User: The target is a LytR/AlgR family response regulator from Maribacter, possibly just one domain of it: MKIDLVIVDDSTLWLSIAEKLAKAHPQVESVATFTDAMDAWIYLQVNSANVLMTDIEMPWMNGLSFLSMFGQKIHVISTSTKIGFKPLTAERGSIEFLSKPFSKVAFNQALEKVHKLIAHPQLT
The starting design is an 87-residue minibinder: STEAERKAEQAKKVAQLLGFYRDRVRTVRARMKQVREEGGDDAEEQLKKLENRERETRKKLKVHAKMVDPDLTDETIEKMLDEKLKQ

Structure prediction before any mutation:
């Protein structure tokens, strides 16, 4: 089973970079990008995606509250410039955390970790 | 699922949207209050930008709420948000 990825970040430059890295990853089937968290949330109500990569430090929005809107239905990778968010995102169900700036290698390793969970959903 | 279950799910999703947009509007209004209290040479410009941000936020709520429940009107959505802002 492959990754259908949604990426949320208010930086269009970062989204372009992340989109290119994700599309080059062999386990990624599709990528959709959003600069507004609620646009992404609406997209996810009508489209099948299994992974969300979201920035926690978006302006005019509480990123931790955003994580709480998904429950356990989607695998979440959180991104932030501040490592202090890592335990808070984990409390809200985030399974991986990428500290910005991150390398291509770190990005790919995060996707591989999530892919293993998708491939073996009955393993906890 | 039944028609009643479908309408209940729509109402739940609309309530989630309203809660998120209420919090977003509260954040903008808290910033407006701060700018008014601090003052400064650019306070009027900052307030105009914040007022526009609230206007755009309310506009987006109406678009998203109607995508979840197409029977909602702009007037009903605005009333629901204003009631949530009062608690």
């Amino acid at each position: 089973m492959k990754i259908d990825l949604v990426i949320v970040d208010d930086s269009t430059l970062w989204l372009s970079i992340a989109e290119k890295l994700a599309k080059a990853h062999p386990q990624v089937e599709s990528v959709a990008t959003f600069t507004d968290a609620m646009d992404a949330w609406i997209y996810l109500q009508v489209n099948s995606a299994n992974v969300l990569m979201t920035d926690i430090e978006m302006p005019w929005m509480n990123g931790l509250s955003f994580l709480s809107m998904f429950g356990q239905k989607i695998h979440v990778i959180s991104t932030s410039t501040k490592i202090g968010f890592k335990p808070l995102t984990a409390e809200r169900g985030s399974i991986e955390f990428l500290s910005k700036p991150f390398s291509k290698v770190a990005f790919n390793q995060a996707l591989e970790k999530v892919h293993k969970l998708i491939a073996h959903p009955q393993l906890t | 699922s039944t028609e009643a279950e479908r309408k209940a799910e729509q109402a739940k999703k609309v309530a989630q949207l309203l809660g998120f947009y209420r919090d977003r509007v509260r954040t903008v209004r808290a910033r407006m209050k701060q700018v008014r209290e601090e003052g400064g040479d650019d306070a009027e410009e900052q307030l105009k930008k914040l007022e526009n941000r609230e206007r755009e936020t309310r506009k987006k709520l109406k678009v998203h709420a109607k995508m979840v429940d197409p029977d909602l009107t702009d007037e009903t959505i605005e009333k629901m948000l204003d009631e949530k802002l009062k608690q």
How does it sit?

Reply: Two binder helices meet the target. On the first, K13, Q16 and L17 lie against target W41, with L17 also reaching I42. Binder F20 touches target M38, M61 and M69, and Y21 touches M38. Binder T27, V28 and R31, with L50 and R53 from the second helix, surround the target's loop residue W60.

Binder R24 forms a salt bridge with target D36, and binder K60 with both D36 and D39. Binder H64 hydrogen-bonds to target D39 and rests on M38 and I42, while binder M67 also meets I42. All structures and outcomes here are computed, not measured.

User: Is K60N predicted to strengthen the binder's hold?

Reply: No, predicted binding gets weaker. The lysine pairs with target D36 and D39, whereas the variant cannot be placed with confidence. Asparagine is shorter and uncharged, so it probably cannot replace those salt bridges. The starting design remains the parent, the best so far.

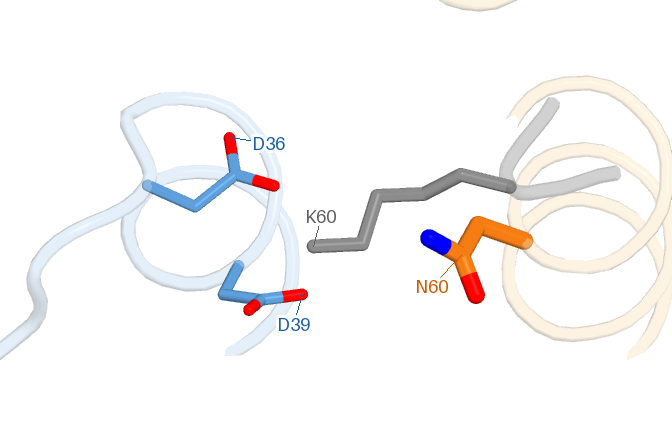
K60N beside target D36 and D39, with the old side chain gray, the new one orange and target residues blue. Throughout, dashed lines are the polar contacts of just the one model drawn; some don't hold up in repeat predictions, and the text doesn't count them.

User: With L17Y, would the complex be more or less stable?

Reply: Less stable, by prediction, so the parent stays. Leucine sits against target W41 and I42, and with tyrosine the binding arrangement becomes uncertain. A rigid ring with a polar tip may not suit this hydrophobic spot.

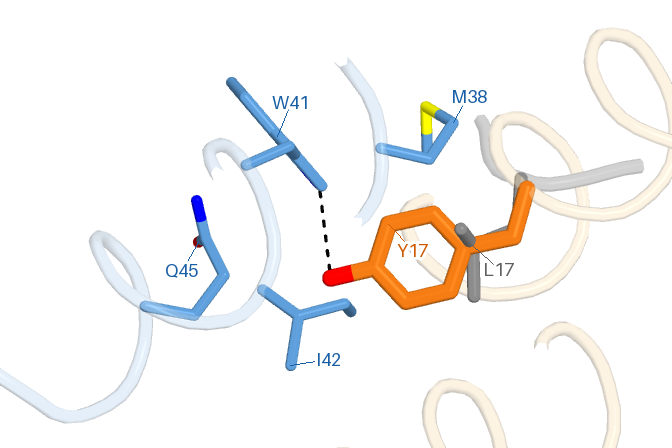
L17Y with target M38, W41, I42 and Q45.

User: Is the variant with F20M and R53V a stronger binder than the parent?

Reply: Yes, it is predicted to be stronger and becomes the parent. M20 keeps phenylalanine's contacts with target M38, M61 and M69 and adds W41 and F66, perhaps because a flexible chain follows the surface better. V53 touches target W60 as arginine did, and binder R24 gains contact with target M38. Neither substitution can be credited separately.

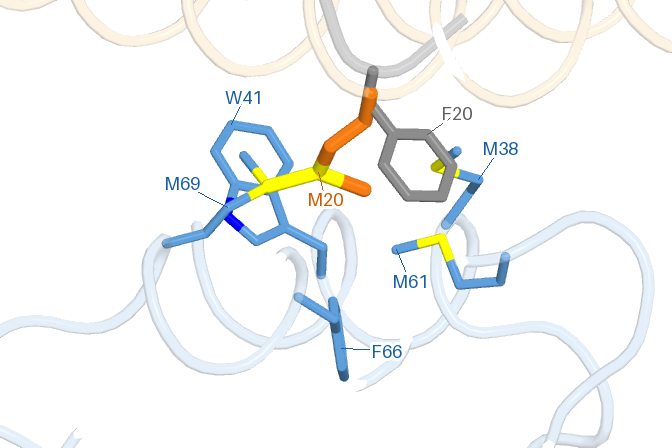
F20M with target M38, W41, M61, F66 and M69.

User: State whether H64K is favourable or unfavourable.

Reply: Strongly unfavourable in the prediction for this parent, so it is dropped. Histidine hydrogen-bonds to target D39 and lies against M38 and I42. Lysine might seem a natural partner for aspartate, but no reliable arrangement emerges, and the contacts do not explain why.

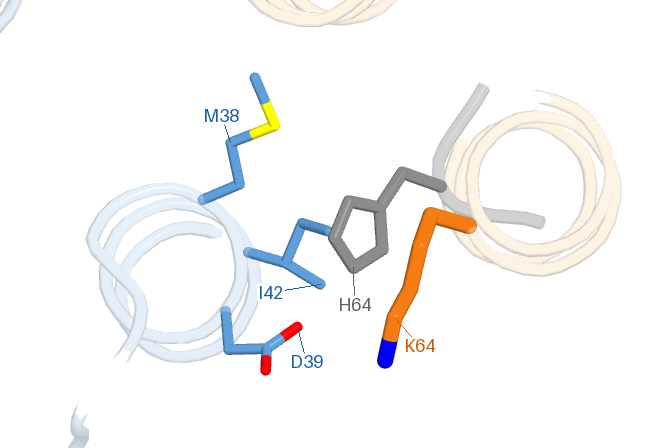
H64K with target M38, D39 and I42.

User: Should R24A and K60G be carried forward together?

Reply: No, the pair is predicted to undermine binding badly. R24 bridges to target D36, touches M38 and W60, and hydrogen-bonds to the W60 backbone, while binder K60 pairs with D36 and D39. The variant lacks both charges and has no dependable placement. Glycine can also destabilize a helix, but the blame cannot be divided.

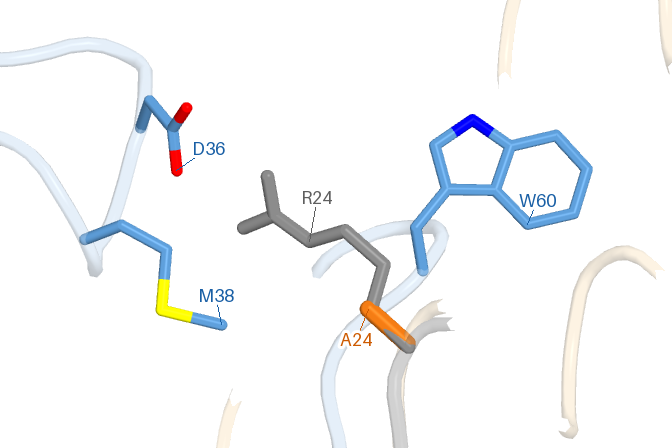
R24A with target D36, M38 and W60, the variant laid onto the earlier design's pose.

User: Does R24V strengthen the hold on the target?

Reply: Yes, it strengthens predicted binding and joins the parent. Valine gives up arginine's salt bridge and hydrogen bond and nestles against target W60 and M61. Binder L17 also gains contact with target M38 and I42, and M20 with S65. Compact hydrophobic packing seems to be worth more here than the polar bonds.

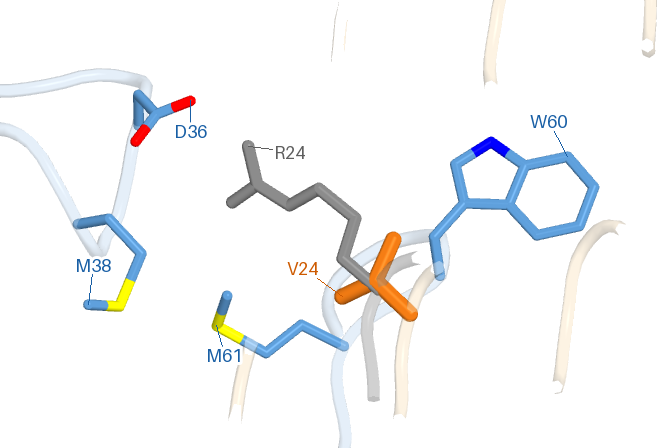
R24V with target D36, M38, W60 and M61.

User: Would L17I make the complex more or less stable?

Reply: Much less stable, as modelled, so leucine stays. It touches target M38, W41 and I42, while the isoleucine variant finds no convincing position. Isoleucine is the same size but branches next to the backbone. Together with the tyrosine result, this suggests that shape matters at position 17.

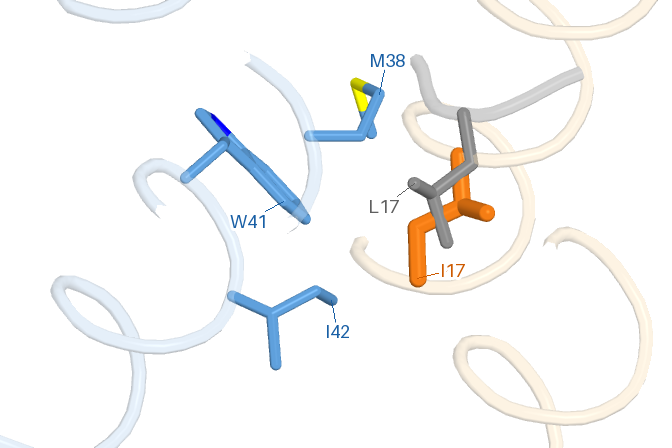
L17I with target M38, W41 and I42.

User: Do H64Y and V68M together give a stronger binder than the parent?

Reply: No, a far weaker one by prediction, and neither is kept. H64 has its hydrogen bond to target D39 and its packing on M38 and I42, whereas binder V68 only grazes W41 and I42. The variant's placement is unresolved. Tyrosine might crowd the site, but either substitution could be responsible.

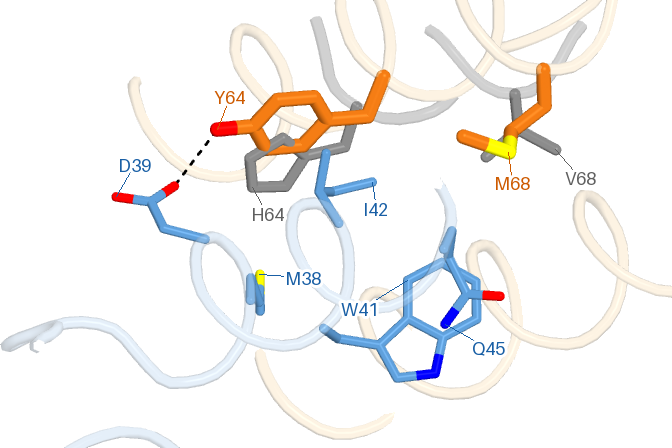
H64Y and V68M with target M38, D39, W41, I42 and Q45.

User: Is M20L favourable or unfavourable?

Reply: It is predicted to be very unfavourable, so methionine stays. M20 reaches target M38, M61, S65, F66 and M69, and with leucine the complex is no longer confidently modelled. Leucine may lack the reach that both methionine and the original phenylalanine offer.

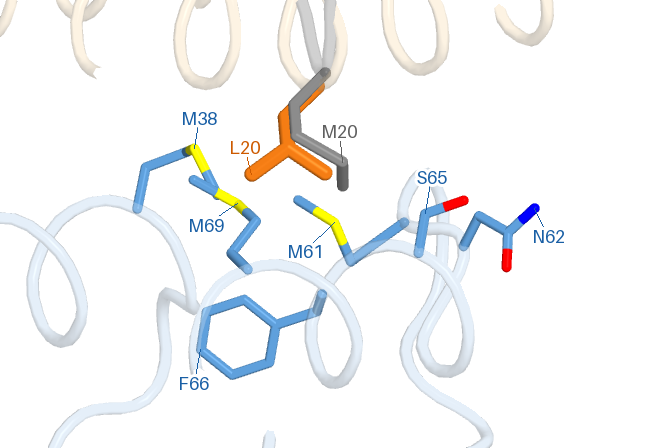
M20L with target M38, M61, N62, S65, F66 and M69.

User: Should V68L go into the design?

Reply: Yes, it is predicted to boost binding, and the parent takes it on. Valine scarcely reaches target W41 and I42, but leucine settles against both and against Q45. The extra length probably fills a gap, outweighing binder L17's lost contacts with target M38 and I42.

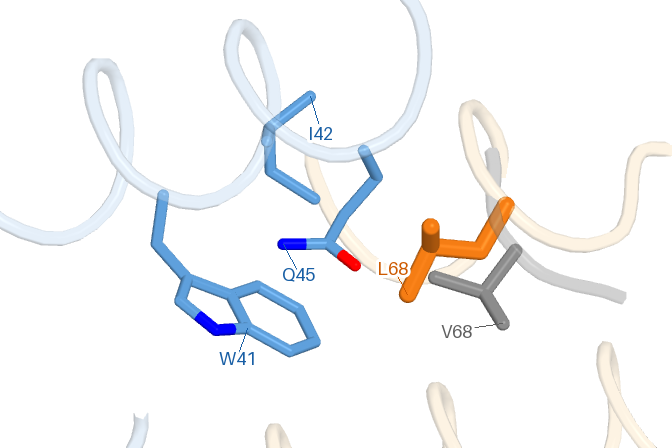
V68L with target W41, I42 and Q45.

User: Does K60H tighten the binder's grip?

Reply: No, computed binding gets much weaker, and the parent stands. Binder K60 now pairs with target D36 alone, yet replacing it still leaves the docking uncertain. Histidine is shorter and mostly neutral, so like asparagine it is probably a poor partner for that aspartate.

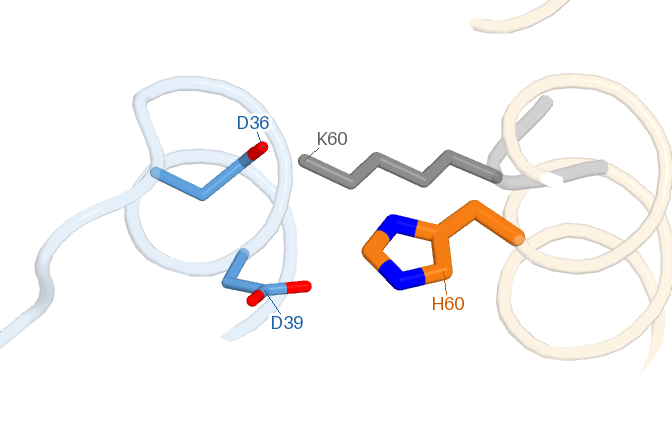
K60H with target D36 and D39.

User: If L68R went in, would the complex be more or less stable?

Reply: Far less stable in the prediction, so it is left out. Leucine covers target W41, I42 and Q45, while the arginine variant has no trustworthy fit. Burying a charge against this largely hydrophobic patch is likely costly.

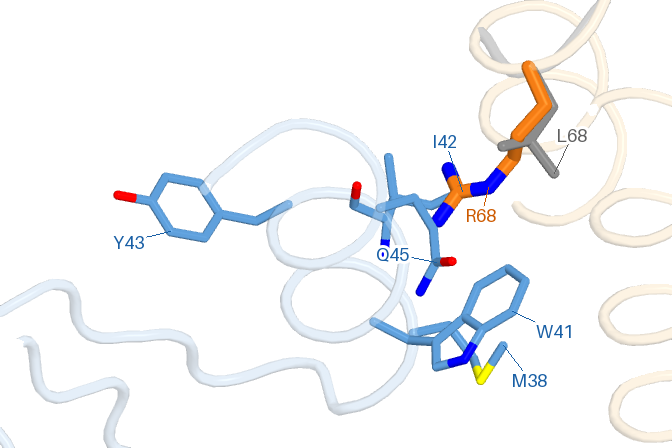
L68R with target M38, W41, I42, Y43 and Q45, the variant laid onto the earlier design's pose.

User: Is the H64K variant of the current parent a stronger binder?

Reply: Yes, it is predicted to be stronger and becomes the new parent. Lysine retains histidine's packing on target M38, D39 and I42 and exchanges the hydrogen bond for salt bridges with D36 and D39. Binder L17 shifts from target W41 to M38, and binder M67 leaves I42.

The same substitution fared badly before R24V and V68L were in place. Removing arginine may free D36 for another partner, though the two intervening changes are not separated.

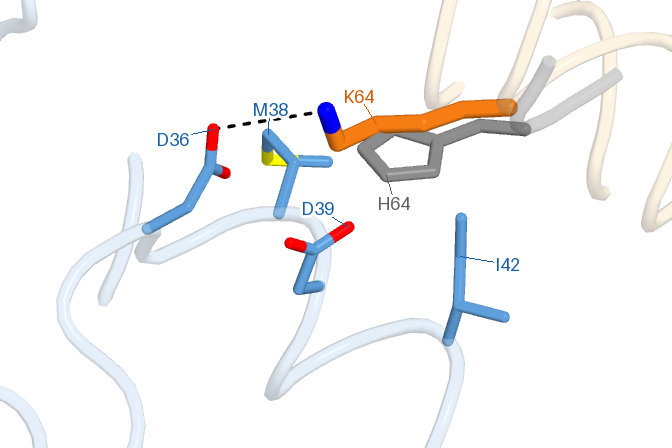
H64K with target D36, M38, D39 and I42.

User: State whether V24F is favourable or unfavourable.

Reply: Highly unfavourable by prediction, so valine stays. Phenylalanine touches the same target residues, W60 and M61, and binder L17 even regains target W41. The contacts do not account for the loss, though the ring may be too bulky to sit comfortably against the loop.

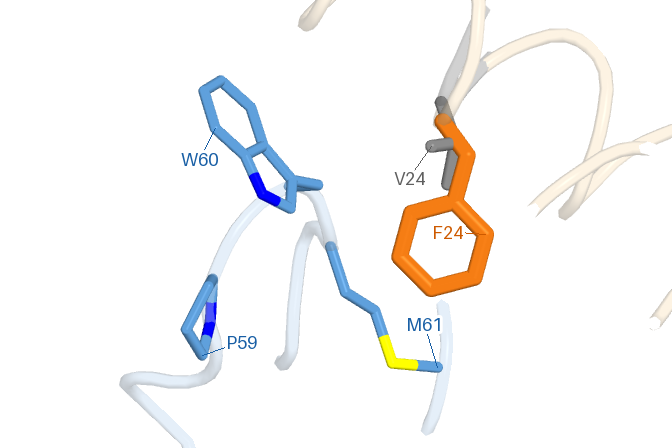
V24F with target P59, W60 and M61.

User: Should V28I and K60M be taken forward?

Reply: No, together they are expected to damage binding severely. Binder V28 rests on target W60 and binder K60 pairs with D36, but the variant cannot be reliably positioned. Methionine has roughly lysine's length without its charge. That fits the other losses at this position, although V28I may contribute.

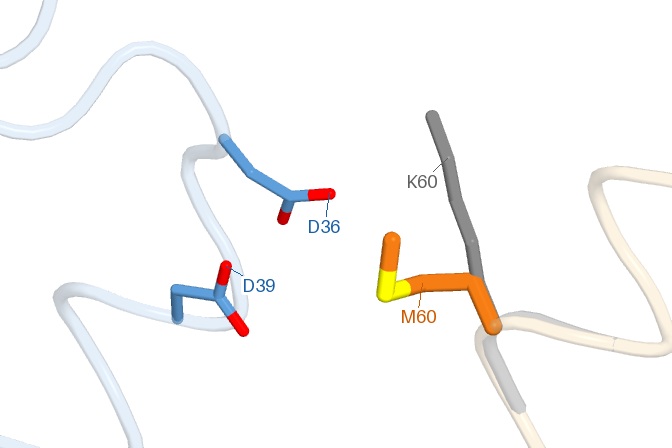
K60M with target D36 and D39, the variant laid onto the earlier design's pose.

User: Does L50H strengthen the hold?

Reply: No, predicted binding stays roughly where it was, and the parent keeps leucine. Histidine lies against target W60 just as leucine does, suggesting that either a ring or an aliphatic chain can cover this side of the tryptophan.

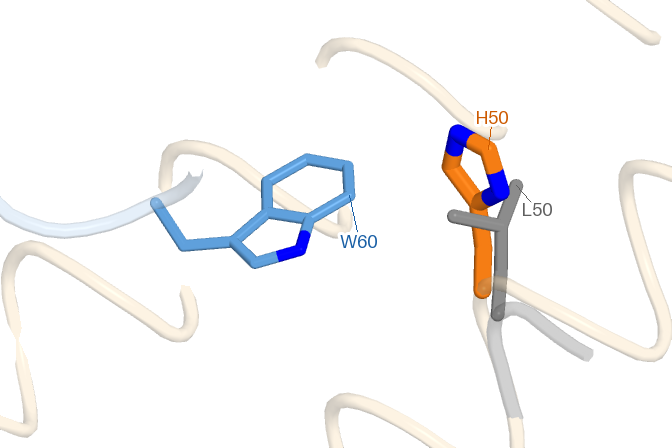
L50H with target W60.

User: With Q16K, is the complex more or less stable?

Reply: Much less stable, as computed, so glutamine stays. It leans on target W41, and with lysine the binder's position is in doubt. Added charge may be unwelcome here, but lysine can also pack on tryptophan, so the cause is unclear.

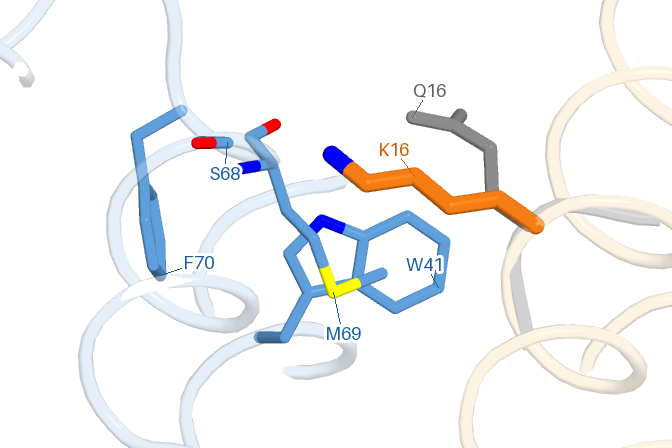
Q16K with target W41, S68, M69 and F70, the variant laid onto the earlier design's pose.

User: Which design is best overall?

Reply: The one carrying F20M, R24V, R53V, H64K and V68L, which is predicted to bind far better than the start, with a confidently modelled interface: STEAERKAEQAKKVAQLLGMYRDVVRTVRARMKQVREEGGDDAEEQLKKLENVERETRKKLKVKAKMLDPDLTDETIEKMLDEKLKQ

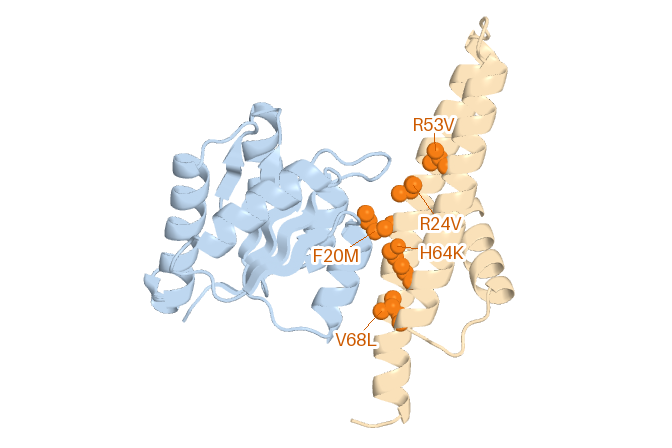
The final complex, with the target pale blue, the binder pale orange and side chains that differ from the start as orange spheres.

User: What does this target want from a binder?

Reply: The predictions favor hydrophobic side chains of particular shapes. These are methionine at binder position 20, reaching among target M38, M61, F66 and M69, leucine at 17 against M38, and leucine at 68 against W41, which binder K13 and Q16 also cover. Compact valine at 24 suits target W60 and M61. Binder positions 27, 28, 31, 50 and 53 complete the cover of W60, and 50 also tolerates histidine.

For target D36 and D39, the predictions favor lysines at binder positions 60 and 64, the latter only in the design already carrying V24 and L68. They disfavor losing the charge at 60, tyrosine or isoleucine at 17, leucine at 20, phenylalanine at 24, lysine at 16 and arginine at 68.